The surface this antibody Fv covers is a patch of helix, strand and loop on an HTH LytTR-type domain-containing protein from Paenibacillus, where aromatic and aliphatic side chains lie among polar groups.

The target sequence is: MIPIVNSQGSIMVVNISDIISISLLKGEIEIRTRTRRGRPLRSLNEYEQYLFPLGFEKASKSEIVNTNQIWRFCEQNQTLYFDKNRKIKGIKVSRRNQRNFKAL

The starting heavy and light variable domains are: VH: QVQLQQWGAGLLKPSETLSLTCAVYGGSLGDRFWSWIRQPPGKGLEWIGEISRSGFTLYNPSLKSRVTMSVDTSKNQFSLKVSSVTAADTAVYFCARFRRTIGAMDVWGKGTTVTVSS VL: QSVLTQPPSASGTPGQRVSISCSGSSSNMGNSNVWWYQQLPGTAPKLLIFFNNKIPSGVPDRFSGSKSGTSASLAISGLRSEDEADYYCAAADFNTGSRVFGTGTKVTVL

Predicted complex (target, then binder):
């Protein structure tokens, strides 16, 4: 469980398993689930170390994704999708990190 | 090819500290995670914990109070200690490499049998 | 600690198909990919399946995997005597931040 602060200043708690991605947006860290977004209390480096053993992986220098939440990697546009209907915004994978997802 | 060699004392008395070491050949500790897994006689596998090159650890909560893992980057080795052992700690202990790109332990040591006597 | 449930044994004759189930809970199997390990007698486990259904280089394609909800399955088609081993499923457990293994299935080739 990770506490996050949403854009309205409310504190909420998210399950690590529900996390889709962790992003660096304009110098600040954002955790995203299917239904929630917010800023955590820890740095990105700290999250990398705890999350990589649980199946998280780098998509770019600014994006970490939960591979357990990936529906498909589209090699044509180098994008990770998280549901069949593409209601959840996909995440583009940088050239350097594409090999991390080709096995999916 | 990464290969793992492991060693340590195989026979212990209750209350002693189990100490095992795993050396990495054909690669480095890198940004990978390094695991210990044990298997009691005739039983299944139990994950003990993982450690990174920088010394970050994740431990099985049921063992956390008695387990310490460490790395020695100069020797390309990682180690396990289990304090206050009992007969329940009798098992074969494996070291393994956790490979991020496949999310799995893909290289395993051959195992070290540890017996805790009476 | 959580453990994934597998049948204790399965058997078949050479050439048959054998399936092994693995079931867990929402905190592990429901939110995690699944892995399978083969353990030949007297040896360390070896990775057999990763990411539910992917086969590492060097593993025969007669091994296959699937996952749905809190359940997973390993299938061995064209069973061979060398497949006689213990098979373990595995997953991440997001409540404990740990890895969990299945109870193991001994496959016997008759």
């Amino acid at each position: 469980m990770i506490p996050i602060v949403n854009s309205q200043g409310s504190i909420m708690v998210v399950n690590i398993s529900d996390i889709i991605s962790i992003s660096l947006l304009k110098g600040e860290i954002e955790i995203r689930t299917r239904t929630r977004r917010g800023r955590p209390l820890r740095s990105l480096n700290e999250y990398e170390q705890y999350l990589f053993p649980l199946g998280f992986e780098k998509a770019s220098k600014s994006e970490i994704v939960n591979t357990n939440q990936i529906w498909r990697f589209c090699e044509q546009n180098q994008t990770l999708y998280f549901d069949k209907n593409r209601k959840i915004k996909g995440i583009k994978v940088s050239r350097r990190n594409q090999r991390n997802f080709k096995a999916l | 090819q990464v290969q793992l060699q492991q060693w340590g004392a195989g026979l212990l008395k209750p209350s002693e500290t189990l100490s095992l070491t795993c050396a990495v050949y054909g690669g480095s500790l890198g940004d990978r995670f390094w695991s210990w897994i044990r298997q009691p006689p005739g039983k299944g596998l139990e994950w003990i914990g993982e450690i990174s090159r920088s010394g970050f650890t994740l431990y099985n909560p049921s063992l956390k109070s008695r387990v310490t893992m460490s790395v020695d980057t100069s020797k390309n080795q990682f180690s396990l200690k289990v304090s206050s052992v009992t007969a329940a700690d009798t098992a074969v202990y494996f070291c393994a490499r956790f490979r991020r790109t496949i999310g799995a332990m893909d290289v395993w040591g051959k195992g070290t049998t540890v017996t805790v006597s009476s | 600690q959580s453990v994934l449930t597998q049948p204790p044994s399965a058997s078949g004759t050479p050439g048959q198909r054998v399936s092994i189930s693995c079931s867990g809970s929402s905190s592990n199997m429901g939110n995690s990919n699944v892995w399978w390990y083969q353990q030949l007698p007297g040896t360390a486990p070896k990775l057999l399946i990763f990411f539910n259904n992917k086969i590492p280089s060097g593993v025969p394609d007669r091994f296959s995997g699937s996952k749905s909800g809190t359940s997973a399955s390993l299938a061995i088609s064209g069973l061979r005597s060398e497949d006689e081993a213990d098979y373990y499923c595995a997953a991440a457990d997001f409540n404990t931040g740990s890895r969990v293994f299945g109870t193991g299935t001994k496959v016997t080739v008759l």

Residues are numbered sequentially along each chain, not by an antibody scheme. At the start, the heavy chain covers target Q49, Y50, F52 and P53, touches N100 and forms a salt bridge with E57. The light chain meets target I16, S17, P53, L54, N68, A103 and L104. Every structure here is predicted, and every effect comes from comparing computed interfaces, not from measurement.

The first design combines heavy F56->L and light F94->V. Heavy F56, in CDR-H2, rests against target Q49, while light F94, in CDR-L3, lies across target I16, S17 and L54. Engineered into the starting design, the mutations are predicted to loosen binding greatly. The complex cannot be placed with confidence, so no new contacts can be described. Shrinking two aromatic side chains probably removes useful packing, though neither can be blamed alone. The start remains the running best.

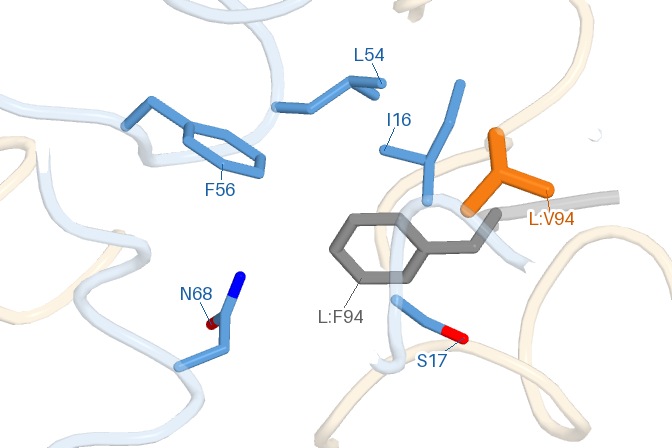
Light F94->V is shown near target I16, S17 and L54, with the old side chain gray, the new one orange and target residues blue. The close-ups each come from a single predicted structure, whose polar contacts are dashed; some don't hold up in repeat predictions, and the text doesn't count them.

The next design makes light G97->A in CDR-L3, where the glycine only grazes target L54. If this mutation is made, binding is likely to be far better. The alanine packs against target Y50. Elsewhere, light N33 gains a hydrogen bond to the target T67 backbone and light F51 reaches target A103, while light F94 leaves target I16. The added methyl may both fill a gap beside the tyrosine and restrain a flexible loop. This design becomes the running best.

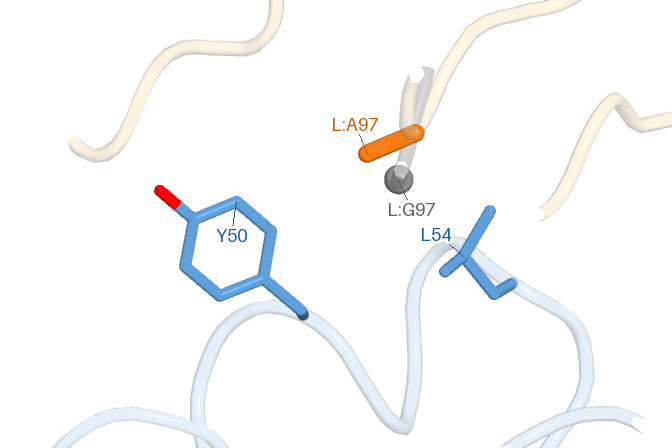
Light G97->A is shown with target Y50 and L54.

Light N31->A and light R99->K come together. The asparagine, in CDR-L1, sits against target S17, and the arginine, in CDR-L3, hydrogen-bonds to the target P53 backbone. Their predicted effect on binding is favorable. The alanine just brushes target S17 and N68, and the lysine keeps the backbone bond. Light N33 now packs against target N68, and light F94 regains target I16. Smaller side chains may let these neighbors settle closer, but the credit cannot be divided. Both mutations are carried forward.

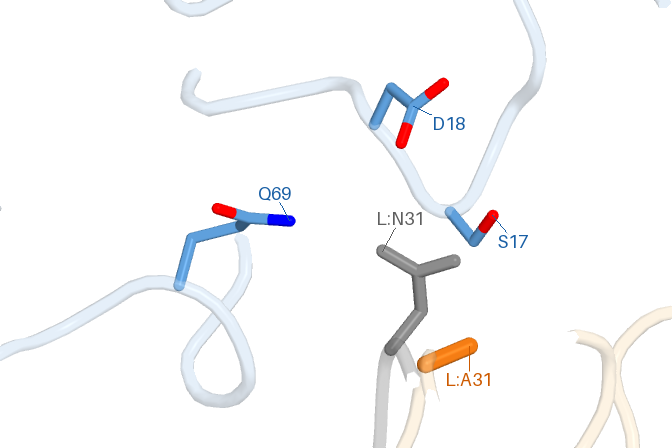
Light N31->A is shown with target S17, D18 and Q69.

Light F51->I replaces a CDR-L2 ring that lies against target A103 and L104. This variant's predicted affinity is lower than that of the running best, and it is set aside. The isoleucine holds target L104 but not A103. That is the only change in contacts, and it is thin evidence for a cause.

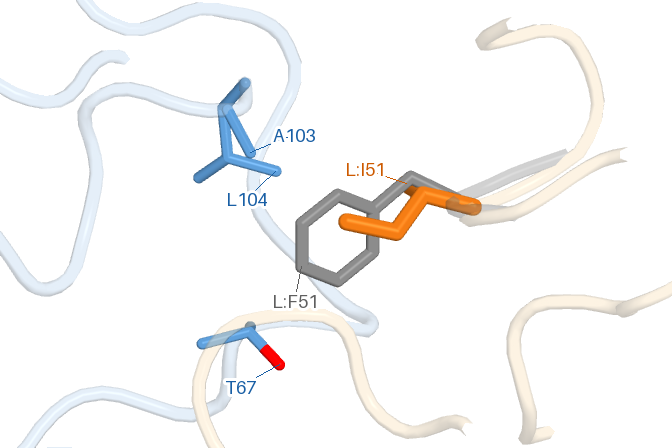
Light F51->I is shown with target T67, A103 and L104.

Heavy R32->D reverses a charge in CDR-H1, at a residue with no lasting contact with the target. The computed verdict is that it stabilizes binding. The aspartate makes no lasting contact either, so contacts do not explain the gain. Longer-range electrostatics or a change in loop shape could contribute. The mutation joins the running best.

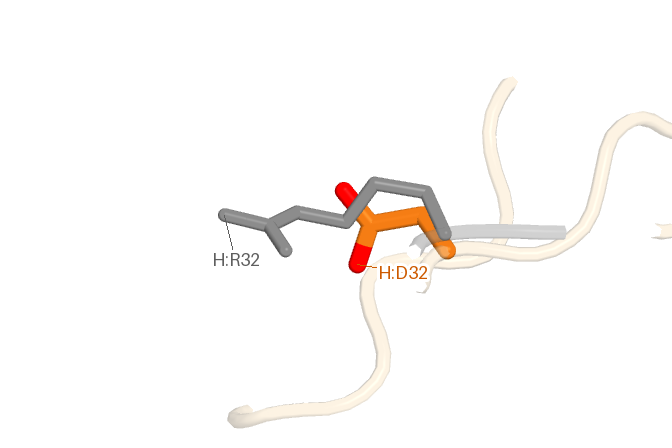
Heavy R32->D is shown, with no target residue near enough to draw.

Light K99->F puts an aromatic ring in place of the lysine that hydrogen-bonds to the target P53 backbone. The likely effect is that binding gets weaker. The phenylalanine packs against target P53, but the bond is gone, and light N33 no longer packs against target N68. A phenyl ring has no polar donor to offer a backbone carbonyl, and nonpolar contact apparently does not compensate. The lysine stays.

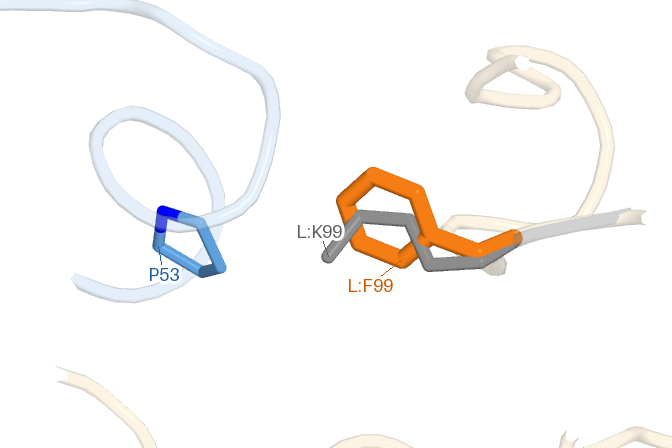
Light K99->F is shown with target P53.

Light N33->G removes a CDR-L1 side chain. The asparagine hydrogen-bonds to the target T67 backbone and holds target N68 through packing and hydrogen bonds, including a main-chain bond. Built into the running best, the mutation loosens predicted binding. Glycine retains only the main-chain bond, and light F51 loses touch with target A103. The amide, which can both donate and accept hydrogen bonds, seems well matched to this polar spot, and it is kept.

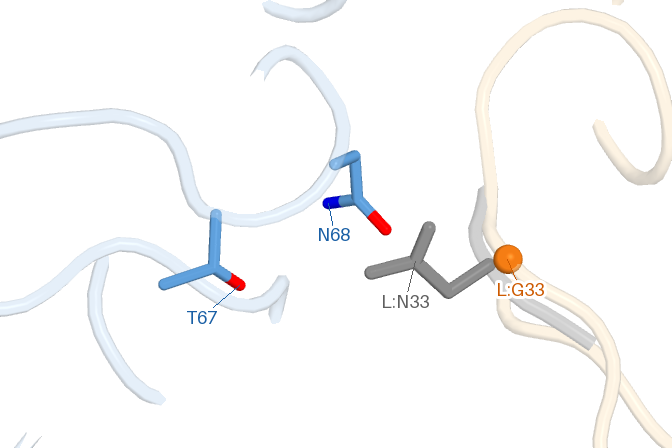
Light N33->G is shown with target T67 and N68.

Light F94->L exchanges the ring over target I16, S17 and L54 for a branched aliphatic group. With this mutation, binding is likely to be poorer. Leucine touches the same target residues, so the contacts alone do not account for the drop. A larger, flatter ring may simply fit this surface more closely. The running best keeps phenylalanine.

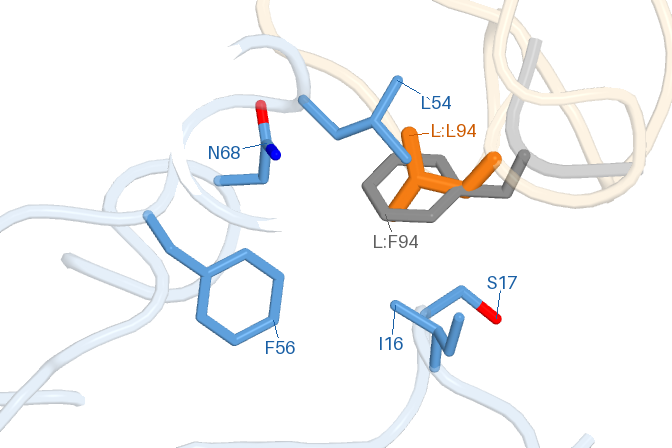
Light F94->L is shown with target I16, S17, L54, F56 and N68.

Another design pairs light S32->Y with light K99->Q. The CDR-L1 serine scarcely reaches target N68, and the lysine bonds to the target P53 backbone. The modelled effect on binding is strongly unfavorable. No reliable arrangement of the complex emerges. The bulky tyrosine might crowd the interface, or the neutral glutamine might be a poorer partner for the backbone, but the two cannot be separated. Neither is kept.

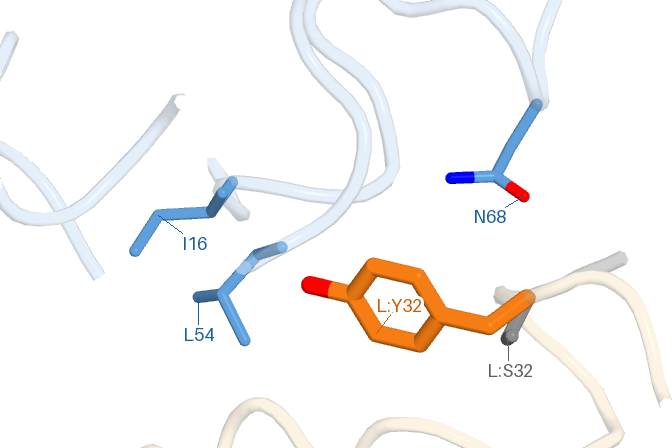
Light S32->Y is shown with target I16, L54 and N68.

Light F51->V places a small branched side chain where the ring meets target A103 and L104. The variant's predicted affinity is similar to that of the running best, which stays unchanged. Valine packs only against target L104, just as isoleucine does in the earlier design. Losing the target A103 contact therefore seems insufficient to explain that earlier drop.

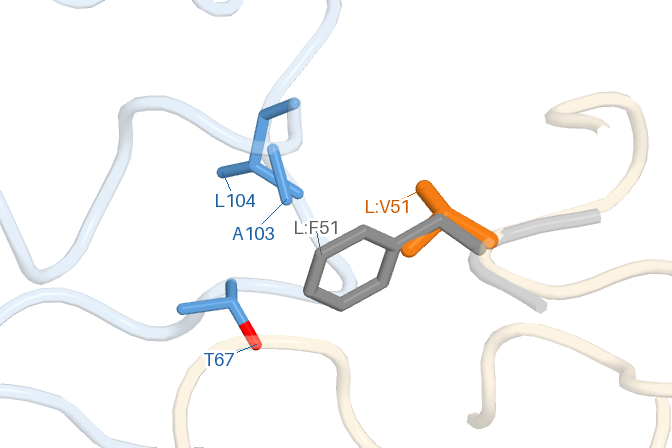
Light F51->V is shown with target T67, A103 and L104.

Light F51->D and light F94->P replace two rings, the first against target A103 and L104, the second against target I16, S17 and L54. The pair is computed to be strongly destabilizing for binding. The aspartate hardly reaches target L104, and the proline holds only target I16. Light N33 loses its bond to target T67 and its packing with N68. In exchange, light K54 meets target A103, and light N95 hydrogen-bonds to the backbone of target I16 and S17. Lost hydrophobic coverage, and perhaps a loop reshaped by proline, may outweigh these gains. Each mutation's share is unknown, and both are dropped.

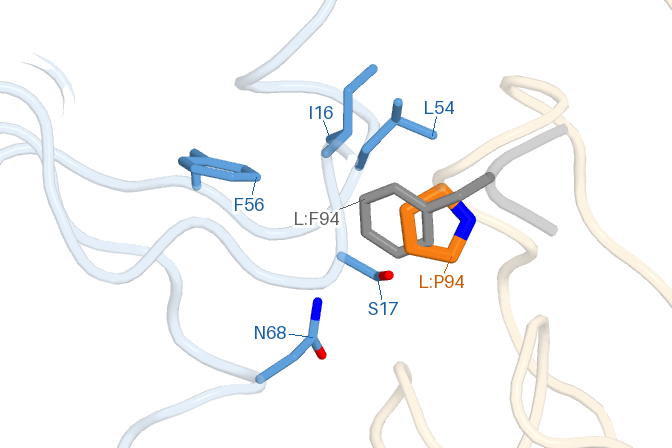
Light F94->P is shown with target I16, S17, L54, F56 and N68.

Heavy E50->Y enlarges a CDR-H2 residue that only skims target P53. The likely effect is that binding gets much weaker. The tyrosine packs against target P53, but light K99 loses its bond to that residue's backbone, and light N33 loses its packing with target N68. The ring may displace the lysine, or the glutamate may have helped position it. A new contact can come at the cost of existing ones, and the glutamate stays.

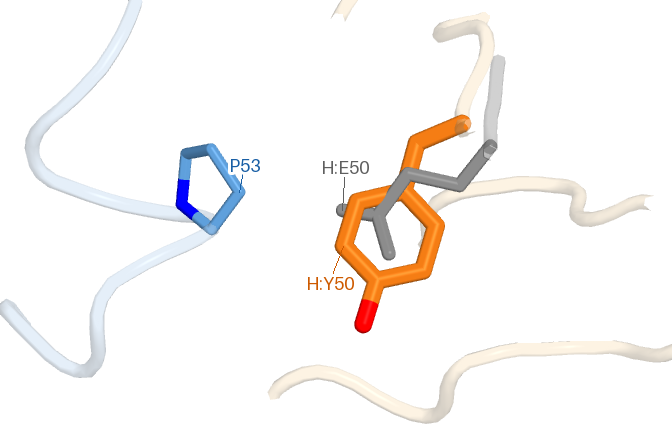
Heavy E50->Y is shown with target P53.

Light F51->Y adds a hydroxyl to the ring beside target A103 and L104. Introduced into the running best, the mutation is predicted to preserve binding. Tyrosine keeps the same contacts, suggesting that the hydroxyl has room but little to do. It is not carried forward.

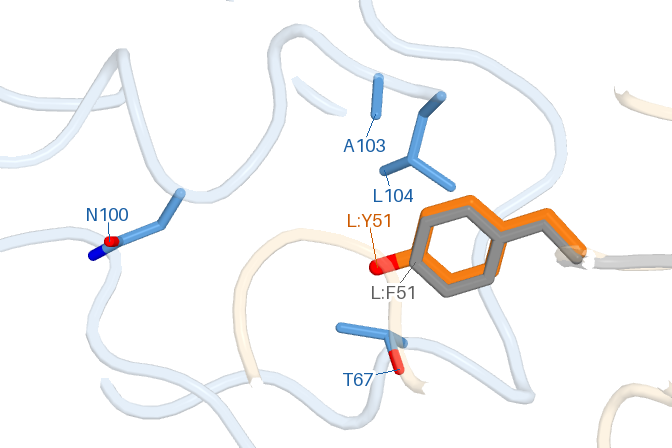
Light F51->Y is shown with target T67, N100, A103 and L104.

Heavy F33->W is combined with light F51->A. The heavy ring, in CDR-H1, rests on target F52 and P53, and the light ring on target A103 and L104. If both mutations are made, binding is likely to be comparable. Tryptophan covers the same target residues, while alanine only grazes target L104. Both changes may be tolerated, or a gain from one may offset a loss from the other. The running best is unchanged.

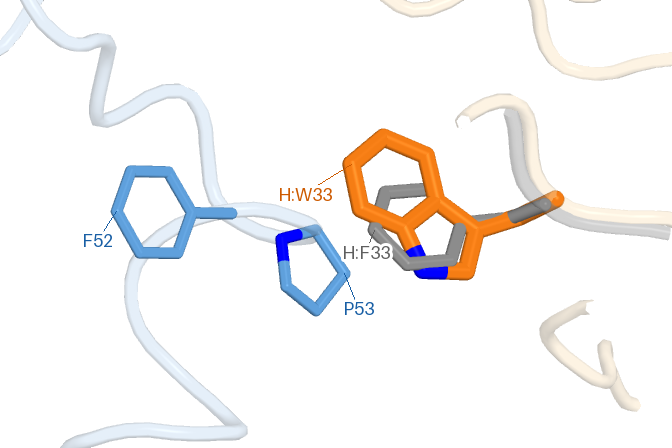
Heavy F33->W is shown with target F52 and P53.

Light F51->I is tried again, now with heavy D32 present, replacing the ring against target A103 and L104. Its predicted effect on binding is about neutral, and it is not adopted. This time isoleucine reaches both target residues. The different outcome could reflect the changed background or variation between predictions, so a single comparison deserves caution.

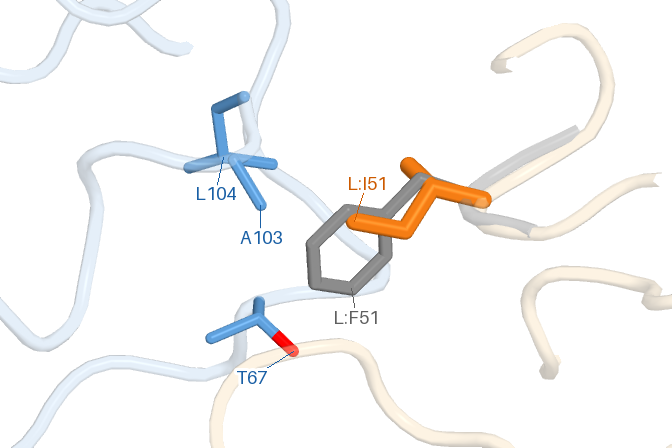
Light F51->I is shown beside target T67, A103 and L104.

The best design overall carries heavy R32->D with light N31->A, G97->A and R99->K. Its interface is modelled with confidence, and it is predicted to bind far better than the start.

Its sequence is: VH: QVQLQQWGAGLLKPSETLSLTCAVYGGSLGDDFWSWIRQPPGKGLEWIGEISRSGFTLYNPSLKSRVTMSVDTSKNQFSLKVSSVTAADTAVYFCARFRRTIGAMDVWGKGTTVTVSS VL: QSVLTQPPSASGTPGQRVSISCSGSSSNMGASNVWWYQQLPGTAPKLLIFFNNKIPSGVPDRFSGSKSGTSASLAISGLRSEDEADYYCAAADFNTASKVFGTGTKVTVL

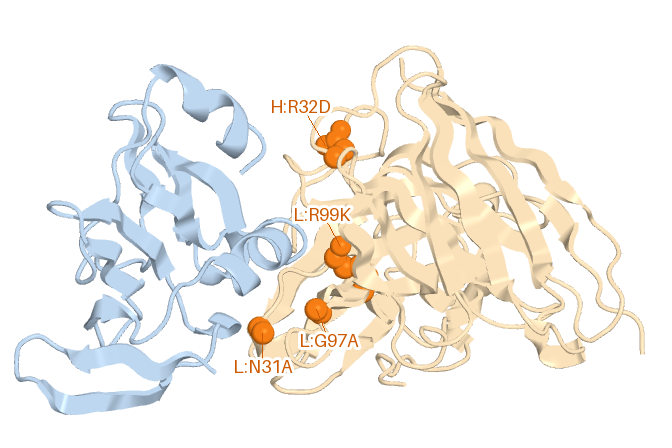
The whole final complex is shown with the target pale blue, the binder pale orange and side chains that differ from the start as orange spheres.

The predictions favor a binder that covers the target's Y50, F52, P53 and L54 patch with hydrophobic side chains and satisfies the polar groups around it. Heavy F33, F56 and L58 supply packing, and heavy R100 adds a salt bridge to target E57, although none is tested alone. On the light chain, the clearest preferences are alanine at 97 against target Y50, phenylalanine at 94 over target I16, S17 and L54, asparagine at 33 for target T67 and N68, and a donor such as lysine at 99 for the target P53 backbone. Aspartate is favored over arginine at heavy 32 without steady contact, and alanine at light 31 is supported only alongside light K99. Light 51 is more permissive, accepting tyrosine, valine or isoleucine in the final background.

The predictions disfavor shrinking light F94, stripping the hydrogen-bonding side chains from light 33 or 99, and putting tyrosine at heavy 50. They also argue against pairing tyrosine at light 32 with glutamine at light 99.